The site on this bacterial glutathione peroxidase poses an awkward chemical problem: it is built almost entirely of loops, where glycines and polar side chains surround a tryptophan. A binder has to cover the nonpolar patches while finding hydrogen-bond partners for the backbone and amide groups among them. The binder here is a helical miniprotein of 66 residues. All structures and outcomes below are computed, and none has been tested by experiment.

Target sequence: MPLPASLTTLDGAPLDPGTLANKVVLFVNVASQCGLTPQYSGLVELDKQFDDLVVVGVPCNQFGSQEPGTPDEIKDFAQSKYDVEFTLLEKQDVNGPNRSPLYQFLVGNGEDIAWNFGKFVVGRDGEVVERFEPQTPPDDPKLKATIEKALA

Starting binder: SIEEIVEEYKEKYEFIFEDIEKIVKNPDFTEKEIKKQAKKLLKFVEEEDKEIFIEYFKYKKKKRNQ

Predicted complex (target, then binder):
Amino acid sequence: MPLPASLTTLDGAPLDPGTLANKVVLFVNVASQCGLTPQYSGLVELDKQFDDLVVVGVPCNQFGSQEPGTPDEIKDFAQSKYDVEFTLLEKQDVNGPNRSPLYQFLVGNGEDIAWNFGKFVVGRDGEVVERFEPQTPPDDPKLKATIEKALA
Amino acid sequence: SIEEIVEEYKEKYEFIFEDIEKIVKNPDFTEKEIKKQAKKLLKFVEEEDKEIFIEYFKYKKKKRNQ
Repeated sequence: MPLPASLTTLDGAPLDPGTLANKVVLFVNVASQCGLTPQYSGLVELDKQFDDLVVVGVPCNQFGSQEPGTPDEIKDFAQSKYDVEFTLLEKQDVNGPNRSPLYQFLVGNGEDIAWNFGKFVVGRDGEVVERFEPQTPPDDPKLKATIEKALA
Repeated sequence: SIEEIVEEYKEKYEFIFEDIEKIVKNPDFTEKEIKKQAKKLLKFVEEEDKEIFIEYFKYKKKKRNQ
């Protein structure tokens, strides 16, 4: 099954479908006030390292209420503190009855998202390749190897 | 002391200690919500180390009620 066709950016605009076309995508649920928030730095570097990798951050307030901000506050924090230039989507639920269509797709029948900074690698064909736990850093060798294989 | 124990395990579990403190300090959380969030974080702690985090959580929760 391919990715949902209709994704909305943090600013409320539709994400251009061409942004993800024929790319490997790393989806990461993110928060500004988490002990893992410094992973943003590694995600920025990962996004730069591979031309056909697209990192997509998905703000979510469900873990510790650590993403309470408005879209402007979330964007300003990510850009000013960590120089994030990759796509951020609209804040959304990743678990529970109001789970977004994106996370219905990513998680499927798998376990709920465990905390902020859970990660999904989606291949060029739009299928989930592998899932990584929140504590897996962006420079983890297995994560990079999975991305490299999906890019090949 | 609990502070000394935290220092010993800090490198291994840094984000968990930090996030437990943030949860406990959140003024909008009820006791039930604090316990719910802390339980999620304990899933990342190796079984042999869980008692340390349970004691740390109890200590920080006690300070919140003061």

The binder meets the target with its first two helices and the loop between them. Mutations are always in the binder, and each mutant is compared with the template, the best design up to that point.

The first mutant combines Asp19Glu and Phe29Tyr. Asp19, in helix 1, hydrogen-bonds to the target's Gln66, Trp115 and Gly35 backbone, while Phe29, in the loop, rests on the target's Gly64 and Ser65. Predicted affinity falls sharply. Glu19 keeps the same partners and Tyr29 adds hydrogen bonds to Gly64 and Ser65, but the binder's Phe15 and Glu18 lose touch with Gly35. The longer acid may push helix 1 away, though neither mutation is tested alone.

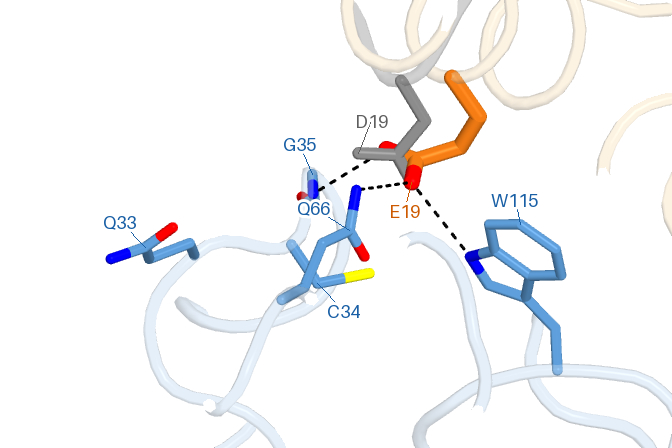
Asp19Glu near the target's Gly35, Gln66 and Trp115, with the old side chain gray, the new one orange and target residues blue. Each close-up shows one of several predicted models, with close polar atoms joined by dashes; only those that persist from model to model count as bonds in the text.

Phe15Leu changes the helix 1 residue that lies against the target's Gly35 and Leu36. The predicted effect is strongly negative, and no reliable binding pose emerges. Glycine leaves the backbone exposed, and a flat ring probably covers it better than a smaller, branched side chain can.

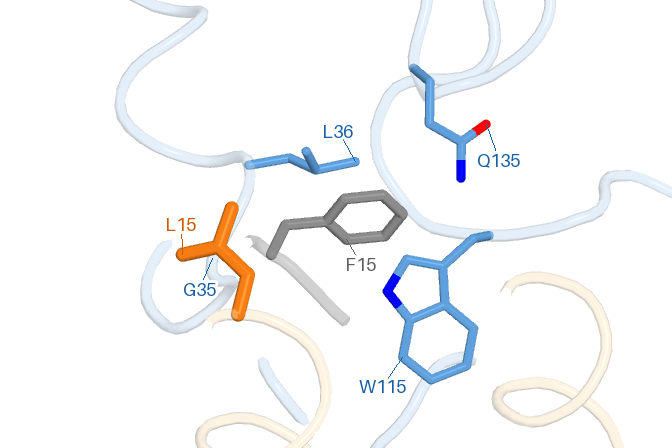
Phe15Leu with the target's Gly35, Leu36, Trp115 and Gln135.

Next, Phe15Leu is paired with Asp19Tyr, replacing both the ring over the target's Leu36 and the acid that bonds to its Gly35, Gln66 and Trp115. This is expected to reduce affinity greatly, and the binder cannot be placed with confidence. Leu15 alone does as much, so little is learned about tyrosine.

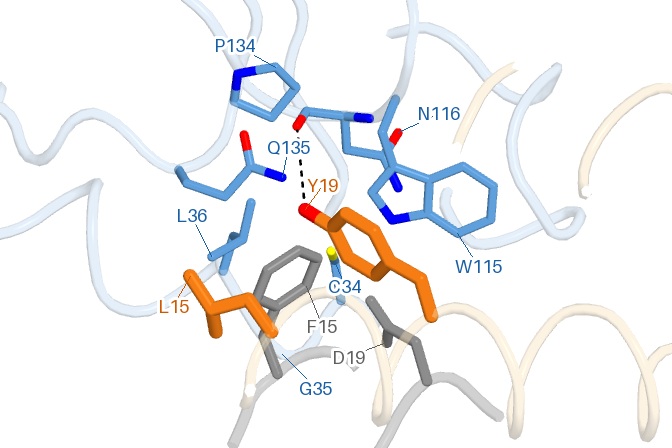
Asp19Tyr and Phe15Leu near the target's Gly35, Leu36 and Trp115.

Asp19Asn and Leu41Tyr alter the same hydrogen-bonding acid and a helix 2 leucine, both in contact with the target's Trp115. Predicted affinity drops steeply, leaving the pose uncertain. Asparagine trades an acceptor oxygen for a donor group and tyrosine adds bulk, so either could disturb the fit around the indole ring.

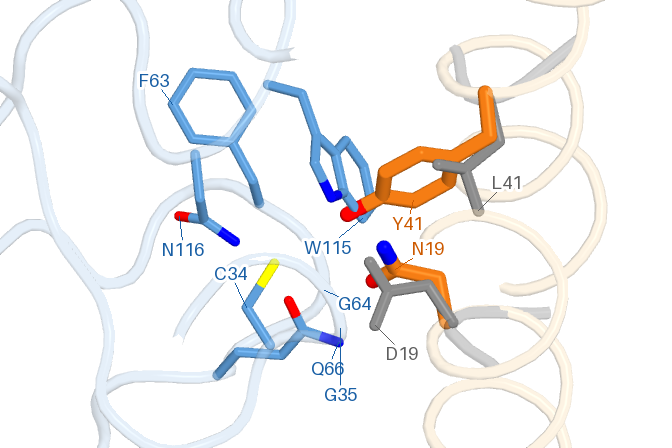
Asp19Asn and Leu41Tyr, overlaid on the template's pose, with the target's Gly35, Gln66 and Trp115.

Phe15Leu with Phe29Tyr changes the rings that cover the target's Gly35 and Gly64, respectively. The predicted effect is large and negative. There is no dependable pose, so the added hydroxyl evidently does not make up for Leu15.

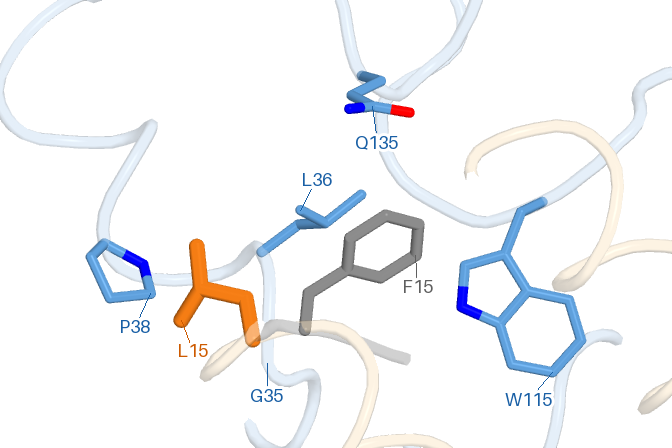
Phe15Leu beside the target's Gly35, Leu36 and Trp115.

Leu41Met is a single change at the leucine that presses against the target's Trp115. It is expected to reduce affinity. Methionine still reaches the indole, but its more flexible chain may fit less snugly or cost more to hold in place.

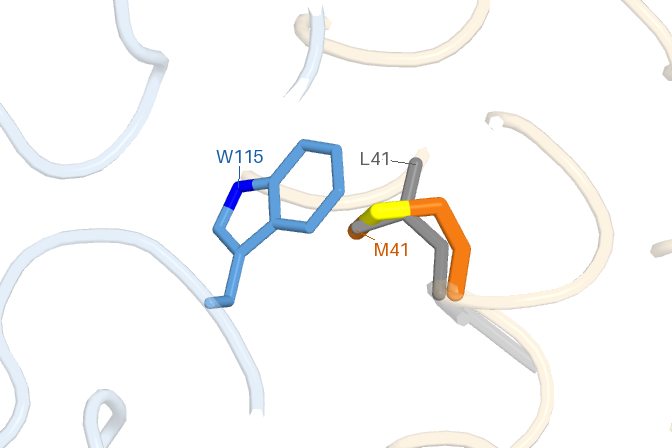
Leu41Met and the target's Trp115.

Lys40Gln replaces the neighboring helix 2 residue, which also lies along the target's Trp115. Predicted affinity falls, although glutamine keeps the contact. Lysine's long hydrocarbon stem and positive charge can both favor an aromatic partner, which may account for the difference.

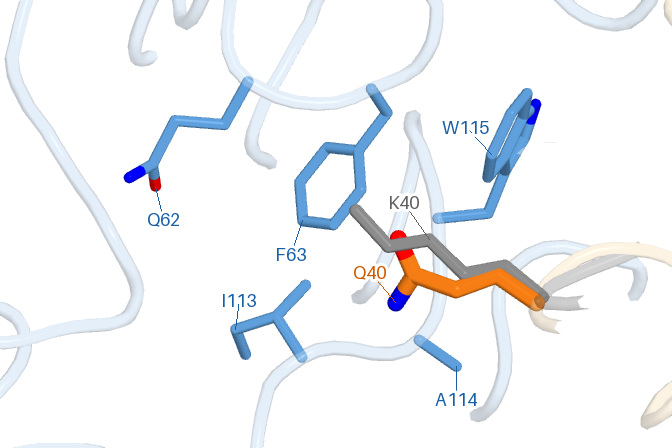
Lys40Gln near the target's Phe63, Ala114 and Trp115.

Glu18Lys reverses the charge of a helix 1 residue touching the target's Gly35. The predicted effect is neutral, and the starting design remains the template. Lysine makes the same contact, suggesting that it depends on the stem of the side chain more than on its tip.

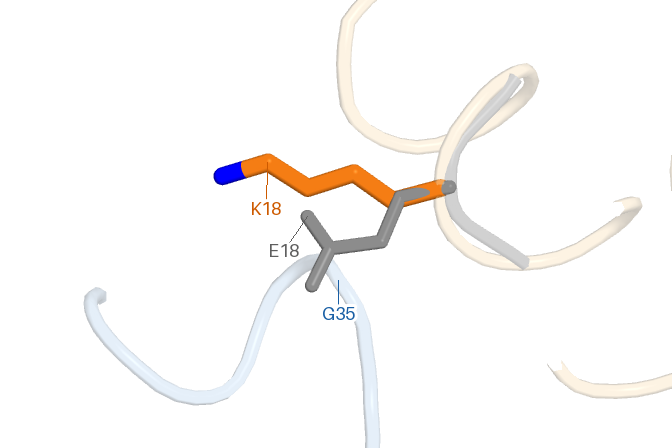
Glu18Lys and the target's Gly35.

Phe15Ile and Phe29Tyr again vary the rings over the target's Gly35 and Gly64. A large fall in affinity is predicted, with no trustworthy pose. Isoleucine, like leucine, lacks a flat face, though Tyr29 may share the responsibility.

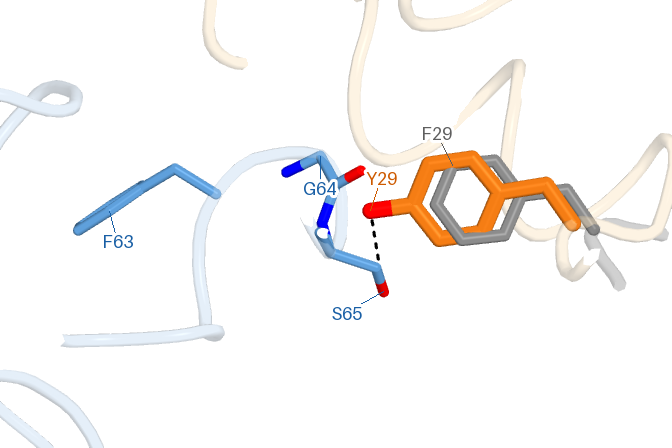
Phe29Tyr with the target's Phe63, Gly64 and Ser65.

Phe15Trp comes together with Gln37Asn. Phe15 covers the target's Gly35 and Leu36, and Gln37, in helix 2, touches its Gly64 and hydrogen-bonds to that backbone. The pair is expected to enhance affinity, and this mutant becomes the template. Trp15 keeps the old contacts and extends to the target's Trp115 and Gln135. Asn37 retains the backbone bond but now leans on Trp115. The larger ring plausibly helps by bridging separate parts of the site, but this mutant alone cannot assign the credit.

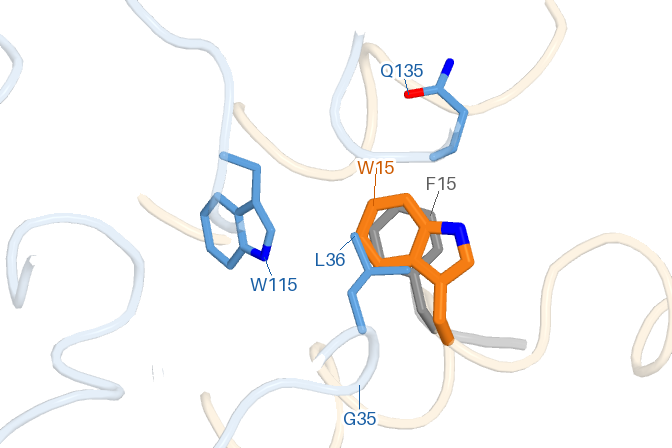
Phe15Trp among the target's Gly35, Leu36, Trp115 and Gln135.

On the new template, Lys22Arg is combined with Leu41Phe. Lys22, in helix 1, touches the target's Gln33 and hydrogen-bonds to its backbone, while Leu41 sits on its Trp115. The predicted effect is strongly negative. Both replacements keep those contacts, and the binder's Lys43 gains a salt bridge to the target's Glu133, but Trp15 and Asn37 come away from Trp115. The bulkier Phe41 may crowd them out, though a role for arginine cannot be excluded.

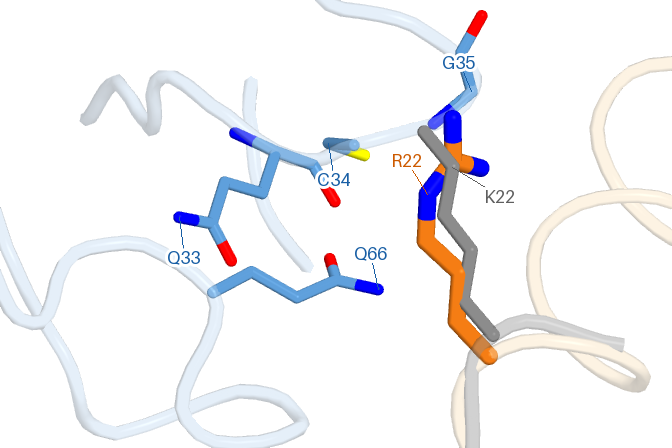
Lys22Arg near the target's Gln33, Cys34 and Gly35.

Lys22Ile and Leu41Lys change the same contacts with the target's Gln33 and Trp115. Predicted affinity falls a long way. Ile22 cannot donate a side-chain hydrogen bond and touches the target's Cys34 instead, while Lys41 stays on Trp115. The binder's Trp15 loses Trp115, and its Asp19 loses a contact with Cys34. Both the missing bond and a charge in a formerly nonpolar position are plausible causes.

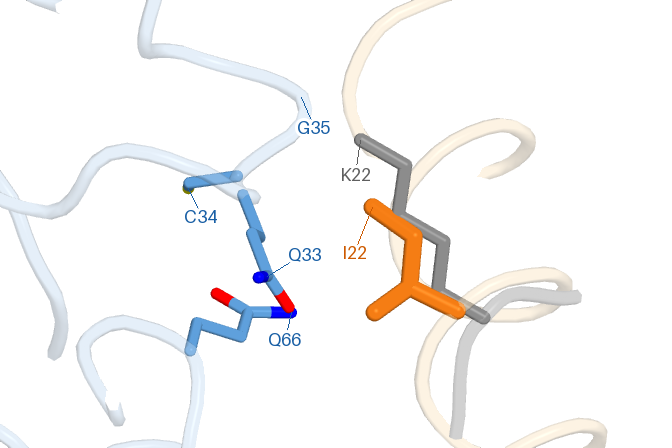
Lys22Ile beside the target's Gln33, Cys34 and Gly35.

Leu41Trp and Phe44Leu act on helix 2, where Leu41 meets the target's Trp115 and Phe44 spans its Ala114, Trp115, Pro134 and Gln135. They are expected to reduce affinity severely, and the model settles on no convincing pose. Moving the aromatic bulk one turn along the helix may overfill one space while leaving the other partly empty.

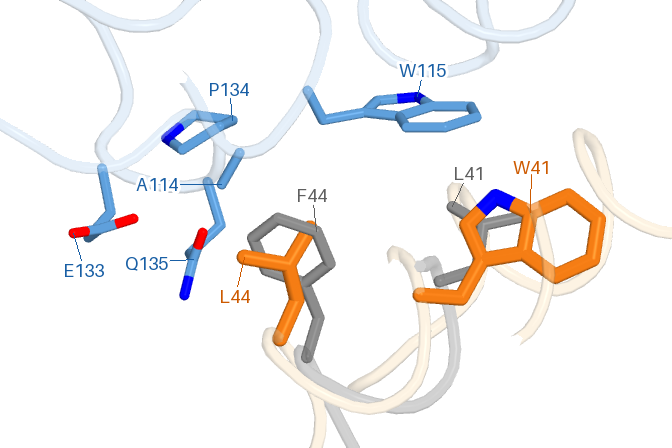
Phe44Leu and Leu41Trp with the target's Ala114, Trp115, Pro134 and Gln135.

Ile23Val trims a helix 1 residue that rests against the target's Trp115. Predicted affinity holds about level, and the template is unchanged. Valine only grazes the indole, so this contact appears to contribute little.

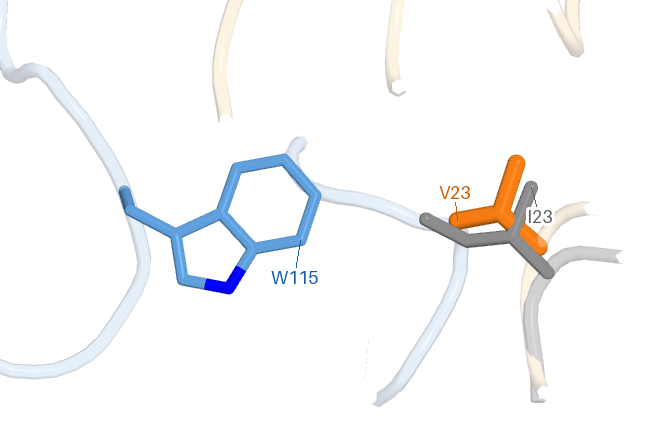
Ile23Val and the target's Trp115.

Lys22Leu and Lys40Tyr replace the lysines that contact the target's Gln33 and Trp115, respectively. The predicted effect is markedly negative. Leu22 gives up the backbone hydrogen bond for contact with the target's Cys34, and Tyr40 remains on Trp115. The lost bond or the loss of positive charge beside the indole could be responsible.

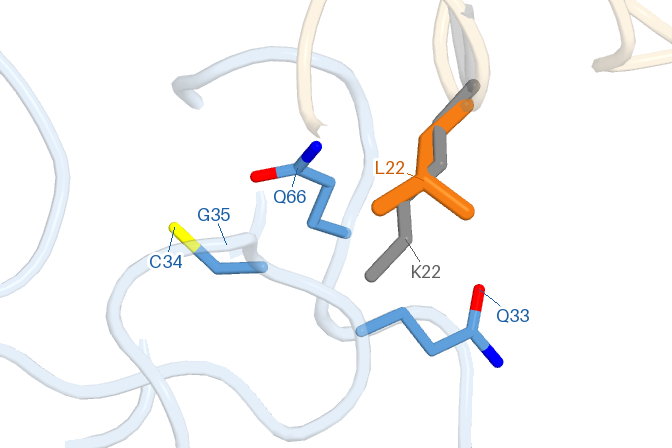
Lys22Leu near the target's Gln33, Cys34 and Gly35.

Lys10Arg changes a helix 1 position with no lasting target contact, and Asn37Gln reverts the residue that bonds to the target's Gly64 and touches its Trp115. No real change in affinity is predicted, so neither mutation is kept. Gln37 preserves the hydrogen bond and settles back on Gly64. Either amide seems to serve, which points to Trp15 as the main source of the earlier gain.

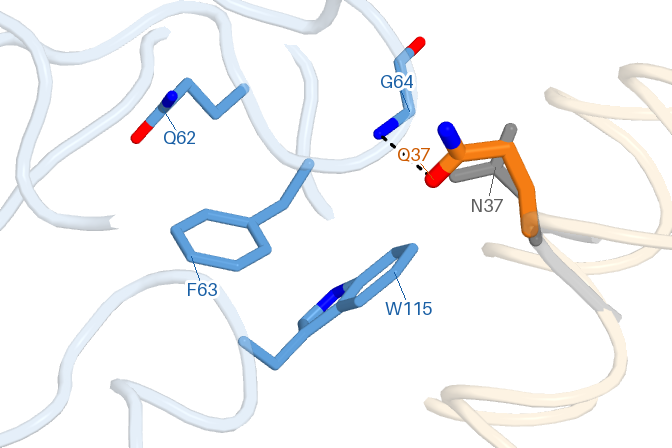
Asn37Gln with the target's Phe63, Gly64 and Trp115.

Phe29Leu shrinks the loop residue lying over the target's Gly64 and Ser65. Predicted affinity rises, and the mutation joins the template. Leu29 touches only Gly64. The binder's Asn26 gains a hydrogen bond to that glycine's backbone, while Lys22 loses its bond to the target's Gln33. A smaller side chain may let the loop settle more comfortably, although the contacts show a trade and no obvious net gain.

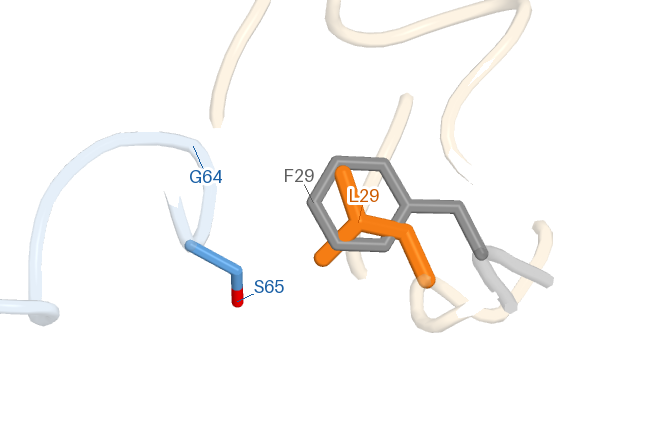
Phe29Leu beside the target's Gly64 and Ser65.

Ile54Arg and Lys60Leu both lie in helix 3, where neither original residue makes sustained contact with the target. The predicted effect is positive, and both are carried into the template. The new side chains also stay clear of the target. Elsewhere, Lys22 recovers its hydrogen bond to the target's Gln33 while no longer resting against it, and Ile23 gains contact with its Trp115. An indirect effect on the helical bundle is possible, but the contacts do not establish a cause or separate the two mutations.

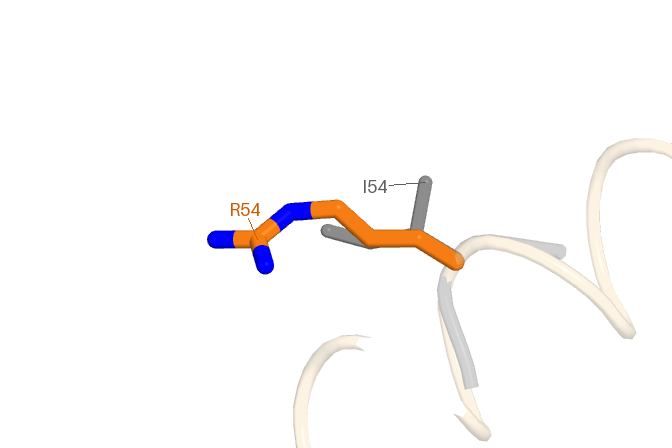
Ile54Arg, with no target residue near enough to be drawn.

Phe57Tyr and Lys58Glu change another pair of helix 3 residues without steady target contact. The predicted effect is negligible, and the template stands. Neither replacement engages the target, consistent with the lack of change.

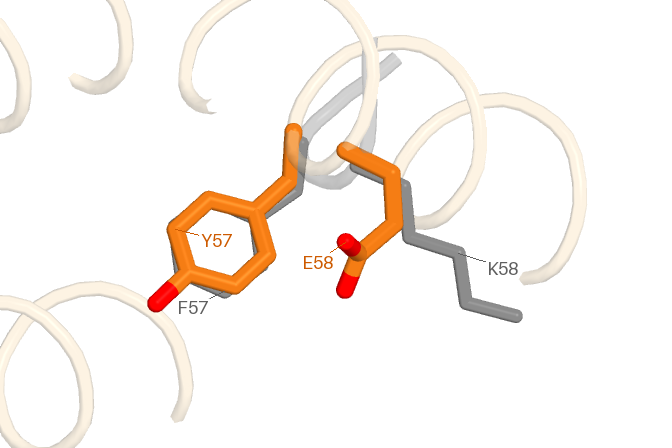
Phe57Tyr and Lys58Glu, with no target residue close enough to show.

The best design overall carries Phe15Trp, Phe29Leu, Gln37Asn, Ile54Arg and Lys60Leu. Its interface is modelled with confidence, and its predicted affinity is far above that of the starting binder.

Final binder: SIEEIVEEYKEKYEWIFEDIEKIVKNPDLTEKEIKKNAKKLLKFVEEEDKEIFREYFKYLKKKRNQ

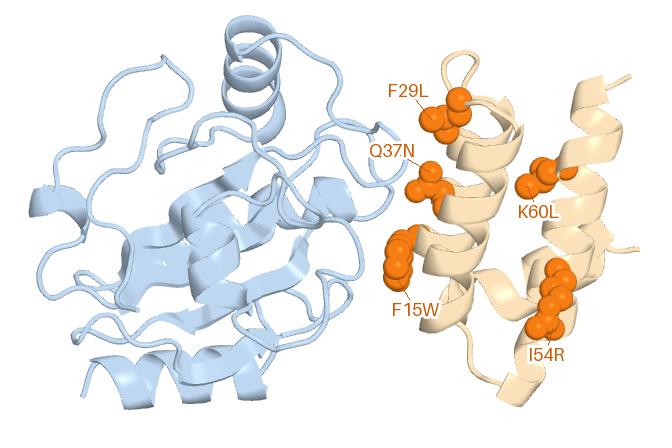
The final complex, with the target pale blue, the binder pale orange and side chains that differ from the start as orange spheres.

Against this target, the predictions favor a binder that closely surrounds the target's Trp115 and hydrogen-bonds to the nearby loop backbone. Binder position 15 calls for a broad aromatic ring, preferably tryptophan, to span the target's Gly35, Leu36, Trp115 and Gln135. Beside the indole, leucine is preferred at 41 and lysine at 40. Asp19 supplies the central hydrogen bonds, Lys22 reaches the target's Gln33 backbone, and Phe44 covers the patch around its Pro134. All three are worth retaining, although each is only ever changed alongside another residue. Position 37 accepts either amide for the bond to the target's Gly64, leucine does better than phenylalanine at 29, and positions 18 and 23 tolerate the changes tried.

The predictions argue against branched aliphatic residues at 15 and against larger or charged residues at 41, the latter on evidence from paired mutations. They also discourage accepting a new hydrogen bond or salt bridge when it comes at the cost of close packing on the target's Gly35 or Trp115.